Substitutions in a minibinder against a bacterial F420-dependent NADP oxidoreductase

The target was a bacterial coenzyme F420-dependent NADP oxidoreductase, modelled with this sequence: MGAMKTLGILGAGNLGSQVARAAVAAGLSVVIANARGPESLAELVAELGPAARAADPAEAAEAADLVILCTPLNAYPDLPADQLAGKVLVDATNYYPEFFGAIPELDTRSETTSEFLQSRLPRSIVIKGLNNLGAADLTTDGQPAGSADRRALAVAGDDQDAKSQVVSLIDTLGFDVIDAGALSEGWRFERDQPAYGTRRDADQMRTALSQATR

The starting design was a minibinder of 73 residues: SDSDDPFSKEFKKRFKKYEKKLAELGPEFGEAIKDLYEKYKDDYNDPDMYKGLKEIIEKVRKETGVDVADLLM

Co-folded model of the target and the binder:
Amino acid sequence: MGAMKTLGILGAGNLGSQVARAAVAAGLSVVIANARGPESLAELVAELGPAARAADPAEAAEAADLVILCTPLNAYPDLPADQLAGKVLVDATNYYPEFFGAIPELDTRSETTSEFLQSRLPRSIVIKGLNNLGAADLTTDGQPAGSADRRALAVAGDDQDAKSQVVSLIDTLGFDVIDAGALSEGWRFERDQPAYGTRRDADQMRTALSQATR
Amino acid sequence: SDSDDPFSKEFKKRFKKYEKKLAELGPEFGEAIKDLYEKYKDDYNDPDMYKGLKEIIEKVRKETGVDVADLLM
């Protein structure tokens, strides 16, 4: 994965706008969307410069080499499934029914949040990643590859080629990556697990993932 | 900050509800929820926001015997 990539960003709240800023700073092209329409993002796009543009969600998904989902998980019914078909989708969401309401179909299943999203987007390739750091950290914590205390993030997914693309993206954004395994292993860095939140280097992240319990 | 984001509006609405409910158990608990919202209102996918919520829930349980996790869900 040596070529410049176009990153699609669905959701332009705190996380999505910070992913866009970090991606542009790292030399990537960005197409960003929200539910209100591309005109609502004119100020953000002006800030980001010529590497970024706004689009509706379907166009952002279609144009992208890789898509990051930066909405709350509860937005899943409105995702452009047809334009996401065949696409790698990074699931950066977290499930907070306390703040956005319950998803009964998720609550009655014994699957992880990313497996739920995968079940709702069966033609997409879901990789869990970027779910366990604050939006502000995306522009403050990145370090060059090889840095001694570089912050590490976790990923999980079933498709090895897709997961390698996501690992490469996260490395480009300035972070080391620990592969937690199959998509079903994503529970190890969901909320309430040791790996969730706190800044960790790679060895510390491996330890935190091994300490997960359910 | 995107104040027109419907998820930011729902986040605020939920926190106001929880502020009222926890204040019934003690005004300091309502203030703690309000302070948590003000700290994270522009960063609601931040894992430290959820950590802060859990700390408040545990403090209420320790001081009043009430497990407010059920009240929040």

On one side of the site lay a target helix bearing E98, F99 and F100, which met the first helix of the binder. The binder loop spanning D42 to D46 reached toward target N14, A92, N94 and A135, while the third helix lay against target Y96, D192 and Y196. All structures and outcomes described here were predicted computationally, and none was checked by experiment. Each candidate was made from, and compared with, the best design up to that point, termed the incumbent.

(1) N45L+M49T was expected to be a much weaker binder than the starting design. In the binder loop, N45 had formed hydrogen bonds with target N94 and the backbone of A92, while M49, in the third helix, had rested on target F99. Leucine cannot form those bonds, and threonine has less reach than methionine. Either loss could have mattered, but the candidate could not be placed reliably on the target, and the two effects were not separated.

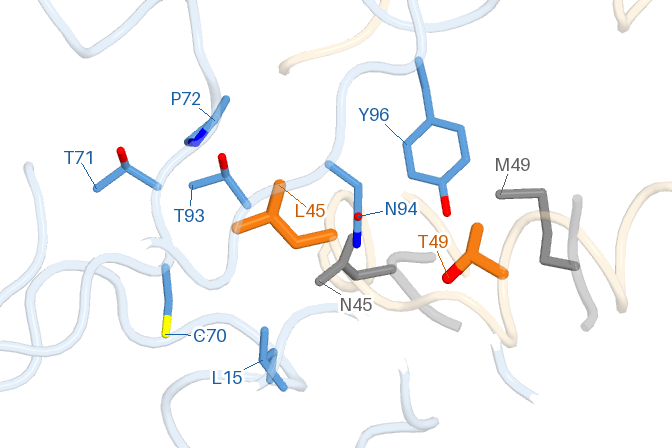
N45L+M49T is shown with target L15, C70, T71, P72, T93, N94 and Y96, with old side chains in gray, new ones in orange and target residues in blue. Each close-up shows one of several predicted models, with close polar atoms joined by dashes; the text goes by what most predictions agree on, which may be fewer bonds.

(2) With S3D+F7A, a much stronger binder was expected, and this candidate became the incumbent. Binder position 3, in the N-terminal loop, made no lasting contact as either residue. In the first helix, F7 had touched target P72, A75 and F100, whereas A7 reached only F100. Binder D2, R14 and D43 gained packing against target R36, F100 and N14, respectively. Meanwhile, binder Y18 left target F99, and binder D42 and Y50 lost hydrogen bonds to target N14 and R191. Removing a bulky ring may have let the helix settle better, although a contribution from S3D could not be excluded.

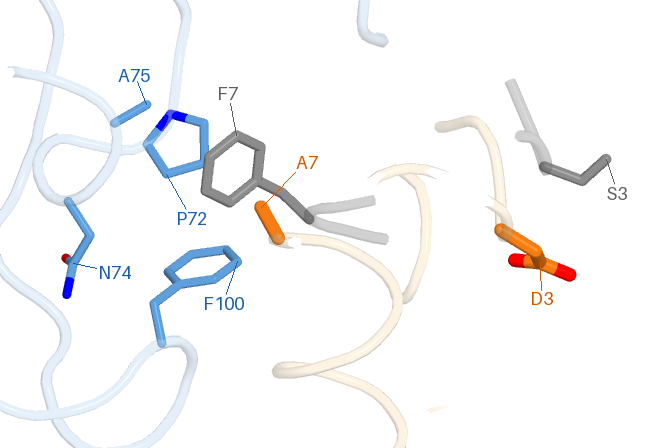
S3D+F7A is shown with target P72, N74, A75 and F100.

(3) D43N was expected to give a much weaker binder and was discarded. Aspartate at this loop position had packed against target N14, while asparagine only grazed N14, A135 and A136. Binder D2 lost its salt bridge and packing with target R36, and binder Y44 lost contact with target Y96. New hydrogen bonds from binder S1 and Y50 to target R36 and R191 evidently did not compensate. Since the two side chains are similar in size, the carboxylate may have helped to position the loop.

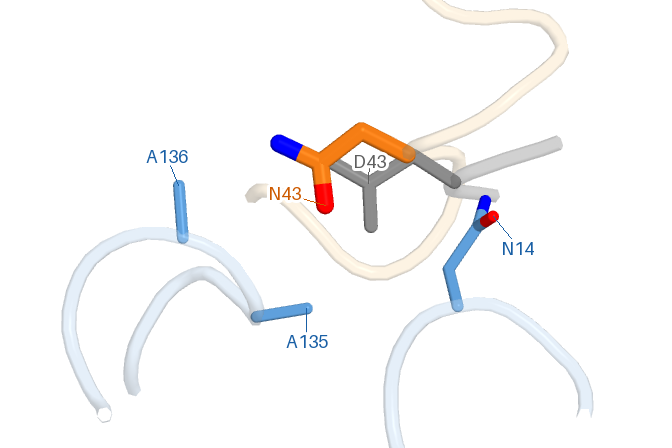
D43N is shown beside target N14, A135 and A136.

(4) For E10Q, the expectation was again a far weaker binder. E10, in the first helix of the binder, had lain against target F100, and no dependable arrangement of the complex emerged with glutamine. The substitution preserved length but removed a negative charge. Because E10 had shown no salt bridge to the target, its contacts did not explain so large an effect.

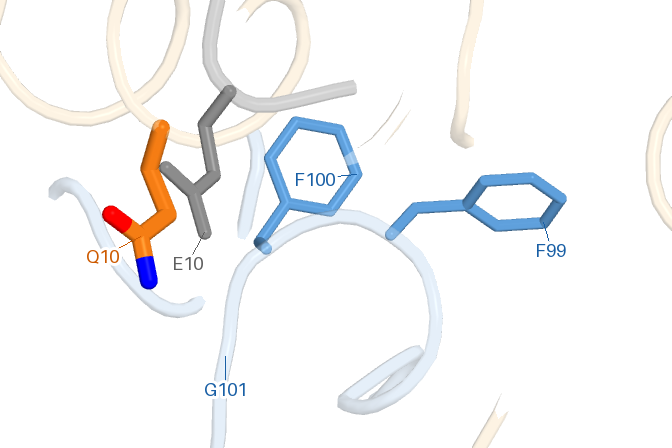
E10Q is shown with target F99, F100 and G101.

(5) The candidate carrying D42L+N45W was expected to bind much more weakly. In the binder loop, D42 had only brushed target N14, whereas N45 had been hydrogen-bonded to target A92 and N94. The new complex was too uncertain for contacts to be assigned. Together with the first candidate, this suggested that position 45 needed a small polar side chain, though it was never substituted alone.

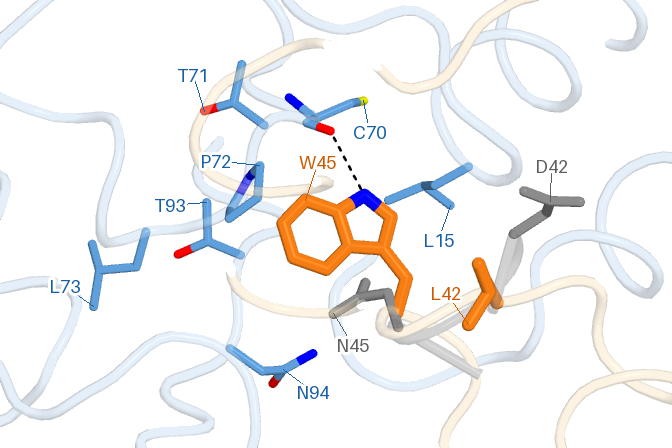
D42L+N45W is shown with target L15, C70, T71, P72, L73, T93 and N94.

(6) E10A was also expected to be a much weaker binder, leaving the incumbent in place. Alanine removed most of the side chain that had met target F100, and the binder's position again became uncertain. As both glutamine and alanine fared badly, the missing charge was a plausible common cause, perhaps because glutamate steadied the first helix through nearby basic residues.

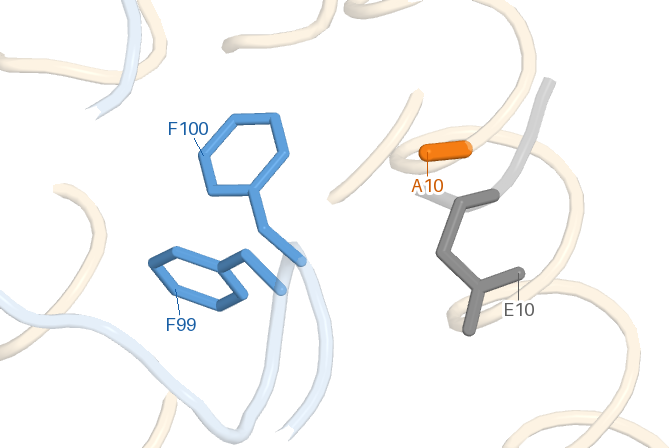
E10A is shown beside target F99 and F100.

(7) A much weaker binder was expected from K12E+M49E. K12, in the first helix of the binder, had made no persistent contact, while M49 had packed against target F99. No reliable bound structure was obtained. Placing a carboxylate against a phenyl ring, away from water, was probably costly, but the charge reversal at position 12 could also have contributed.

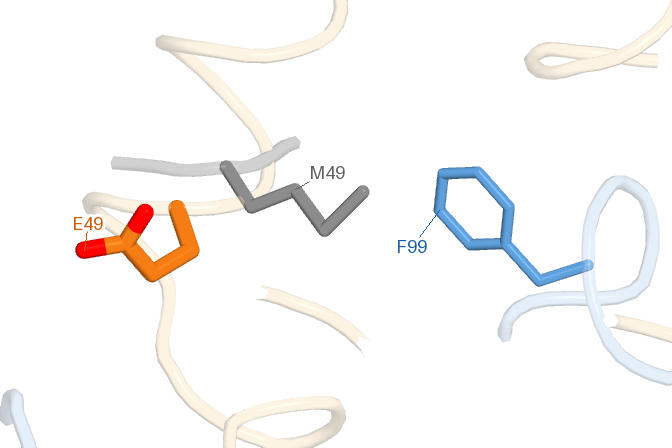
The M49E substitution is shown with target F99.

(8) F11M was expected to be a stronger binder and joined S3D+F7A in the incumbent. Methionine at this first-helix position packed against target F99 and F100, just as phenylalanine had, and the backbone of binder D42 regained its hydrogen bond to target N14. A flexible hydrophobic chain may have fitted the target's rings more easily than another rigid ring did.

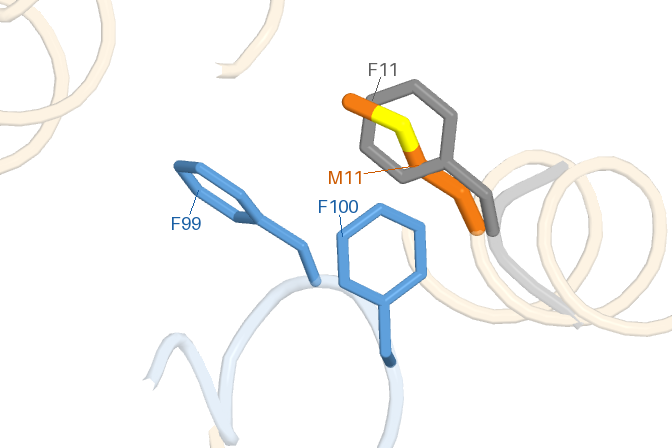
F11M is shown with target F99 and F100.

(9) Y44F, in the binder loop, was expected to bind far more weakly than the new incumbent. Tyrosine had contacted target P72, Y96, F99 and F100, but phenylalanine retained only P72 and F100. The residues differ by just a hydroxyl group, which may therefore have held the ring in an orientation that reached across the aromatic patch.

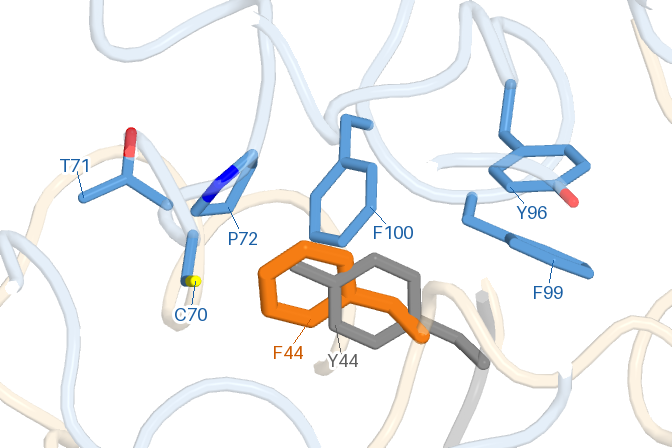
Y44F is shown among target C70, T71, P72, Y96, F99 and F100.

(10) With D43E, the design was expected to be a much weaker binder. Aspartate had lightly touched target N14 and A135, whereas glutamate packed against N14 and formed a hydrogen bond with the backbone of target L15. Binder N45 added hydrogen bonds to the backbone of target C70 and T71, along with packing against T93. However, binder D42 lost its bond to target N14, and binder Y44 withdrew from target Y96 and F99. Keeping the charge was thus insufficient, and the longer chain seemed to shift the loop at the expense of aromatic packing.

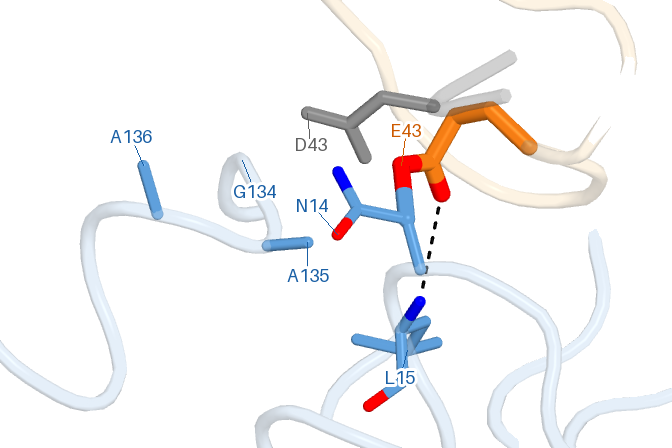
D43E is shown with target N14, L15, G134, A135 and A136.

(11) K51L yielded a candidate expected to be a stronger binder, and the substitution was carried forward. Lysine at this position in the third helix had found no regular partner on the target, whereas leucine packed against target Y196. The gain probably came from covering part of that ring with a nonpolar side chain while leaving the other contacts intact.

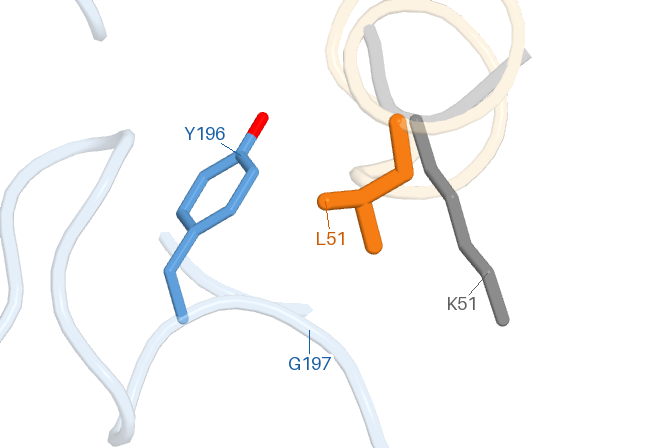
K51L is shown beside target Y196 and G197.

(12) D46N was expected to bind about as well as the incumbent and was not adopted. Both residues at this loop position rested against target G134. Binder D42 gained a backbone-to-backbone hydrogen bond with target N14, binder D43 packed against the same residue, and binder Y44 bonded to the backbone of target C70, all without evident benefit. Charge appeared dispensable here, in contrast to position 43.

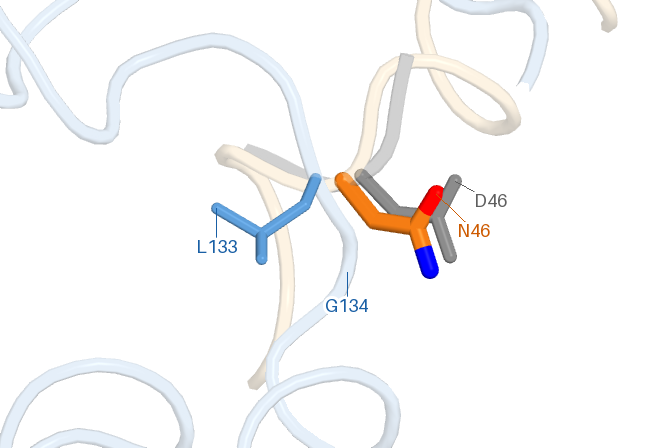
D46N is shown with target L133 and G134.

(13) Expected binding was essentially unchanged by L51F, so leucine stayed. The larger ring kept the contact with target Y196 and extended to G197, and binder D43 gained packing against target N14. At the same time, binder Y50 lost target Y196 and binder R14 lost target F99. These changes may have cancelled, with either hydrophobic residue serving at position 51.

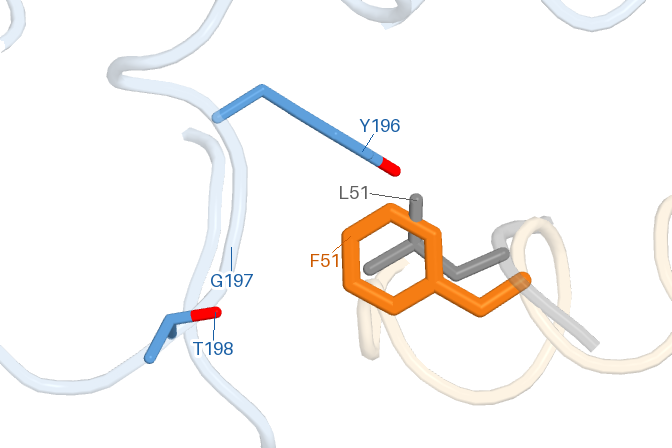
L51F is shown with target Y196, G197 and T198.

(14) D43P was expected to be a weaker binder and was set aside. Aspartate had packed against target A135 and formed a hydrogen bond with its backbone, whereas proline lay against target G13 and N14. Binder N45 gained hydrogen bonds to target C70 and T71, and binder D46 exchanged packing at target G134 for a hydrogen bond to N14. Binder Y44 again lost target Y96 and F99. Every substitution at position 43 had thus separated binder Y44 from target Y96, suggesting that aspartate helped to keep its neighbour seated.

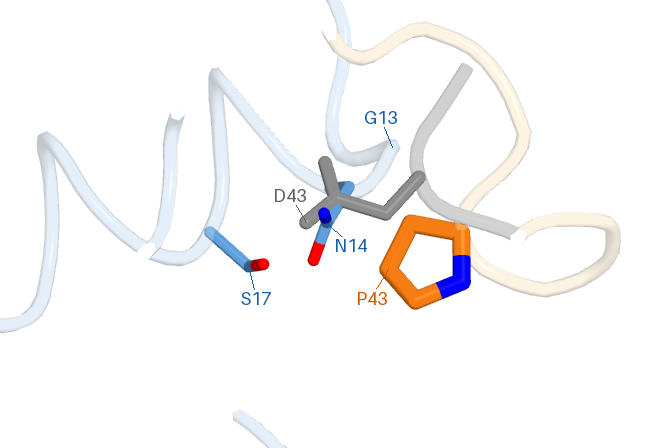
D43P is shown with target G13, N14 and S17, with the old binder superimposed on the new pose.

(15) L72V was expected to be neither a stronger nor a weaker binder, and the incumbent was retained. In the fourth helix of the binder, leucine and valine alike only skimmed target E98, although binder D43 gained packing against target N14. Position 72 was probably too peripheral for a conservative substitution to matter.

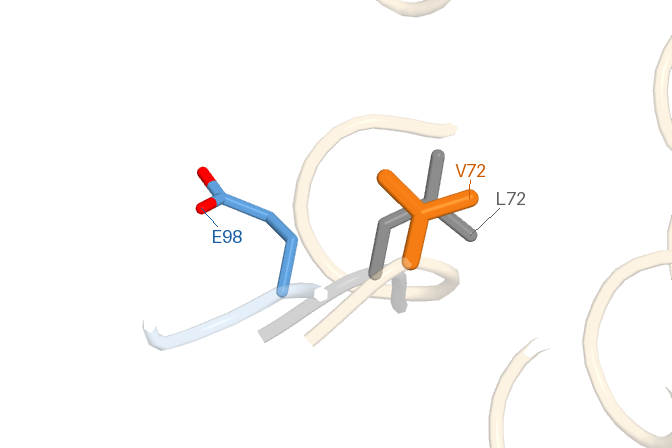
L72V is shown beside target E98.

The best design overall carried S3D+F7A+F11M+K51L and was expected to be a much stronger binder than the starting design. Its sequence was: SDDDDPASKEMKKRFKKYEKKLAELGPEFGEAIKDLYEKYKDDYNDPDMYLGLKEIIEKVRKETGVDVADLLM

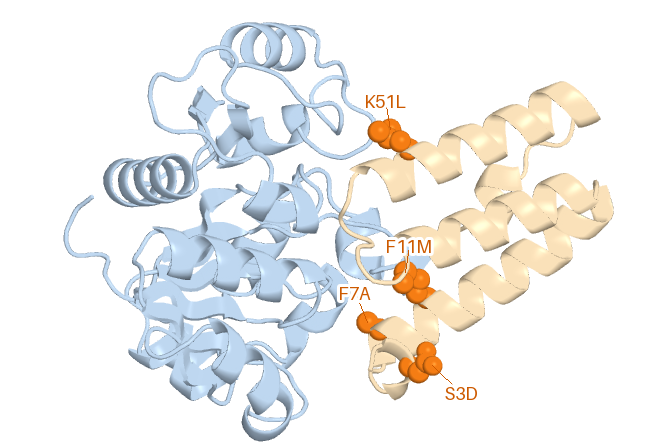
The whole final complex is shown with the target in pale blue, the binder in pale orange and the side chains of S3D+F7A+F11M+K51L as orange spheres.

Taken together, the predictions favored a binder that covered target F99 and F100 with well-fitting, largely nonpolar contacts, supplied by A7, E10, M11, R14, F15 and M49. Methionine was preferred to phenylalanine at binder position 11, and glutamate to glutamine or alanine at position 10, while the benefit of a small residue at position 7 was seen only alongside S3D. In the binder loop, they favored aspartate at 43, tyrosine at 44 against the target's aromatic patch, and asparagine at 45 for hydrogen bonding to target A92 and N94. In the third helix, leucine or phenylalanine at 51 suited target Y196. Binder P47 also lay against that ring, and binder Y50 and K54 engaged target D192, but these positions were never varied.

Binder positions 46 and 72 tolerated conservative substitutions. The predictions argued against neutralizing E10, replacing D43 or removing the hydroxyl of Y44 and, on the evidence of paired substitutions only, against bulky hydrophobic residues at 45 or polar ones at 49. Extra hydrogen bonds in the loop brought no predicted advantage when binder Y44 lost its hold on target Y96 and F99.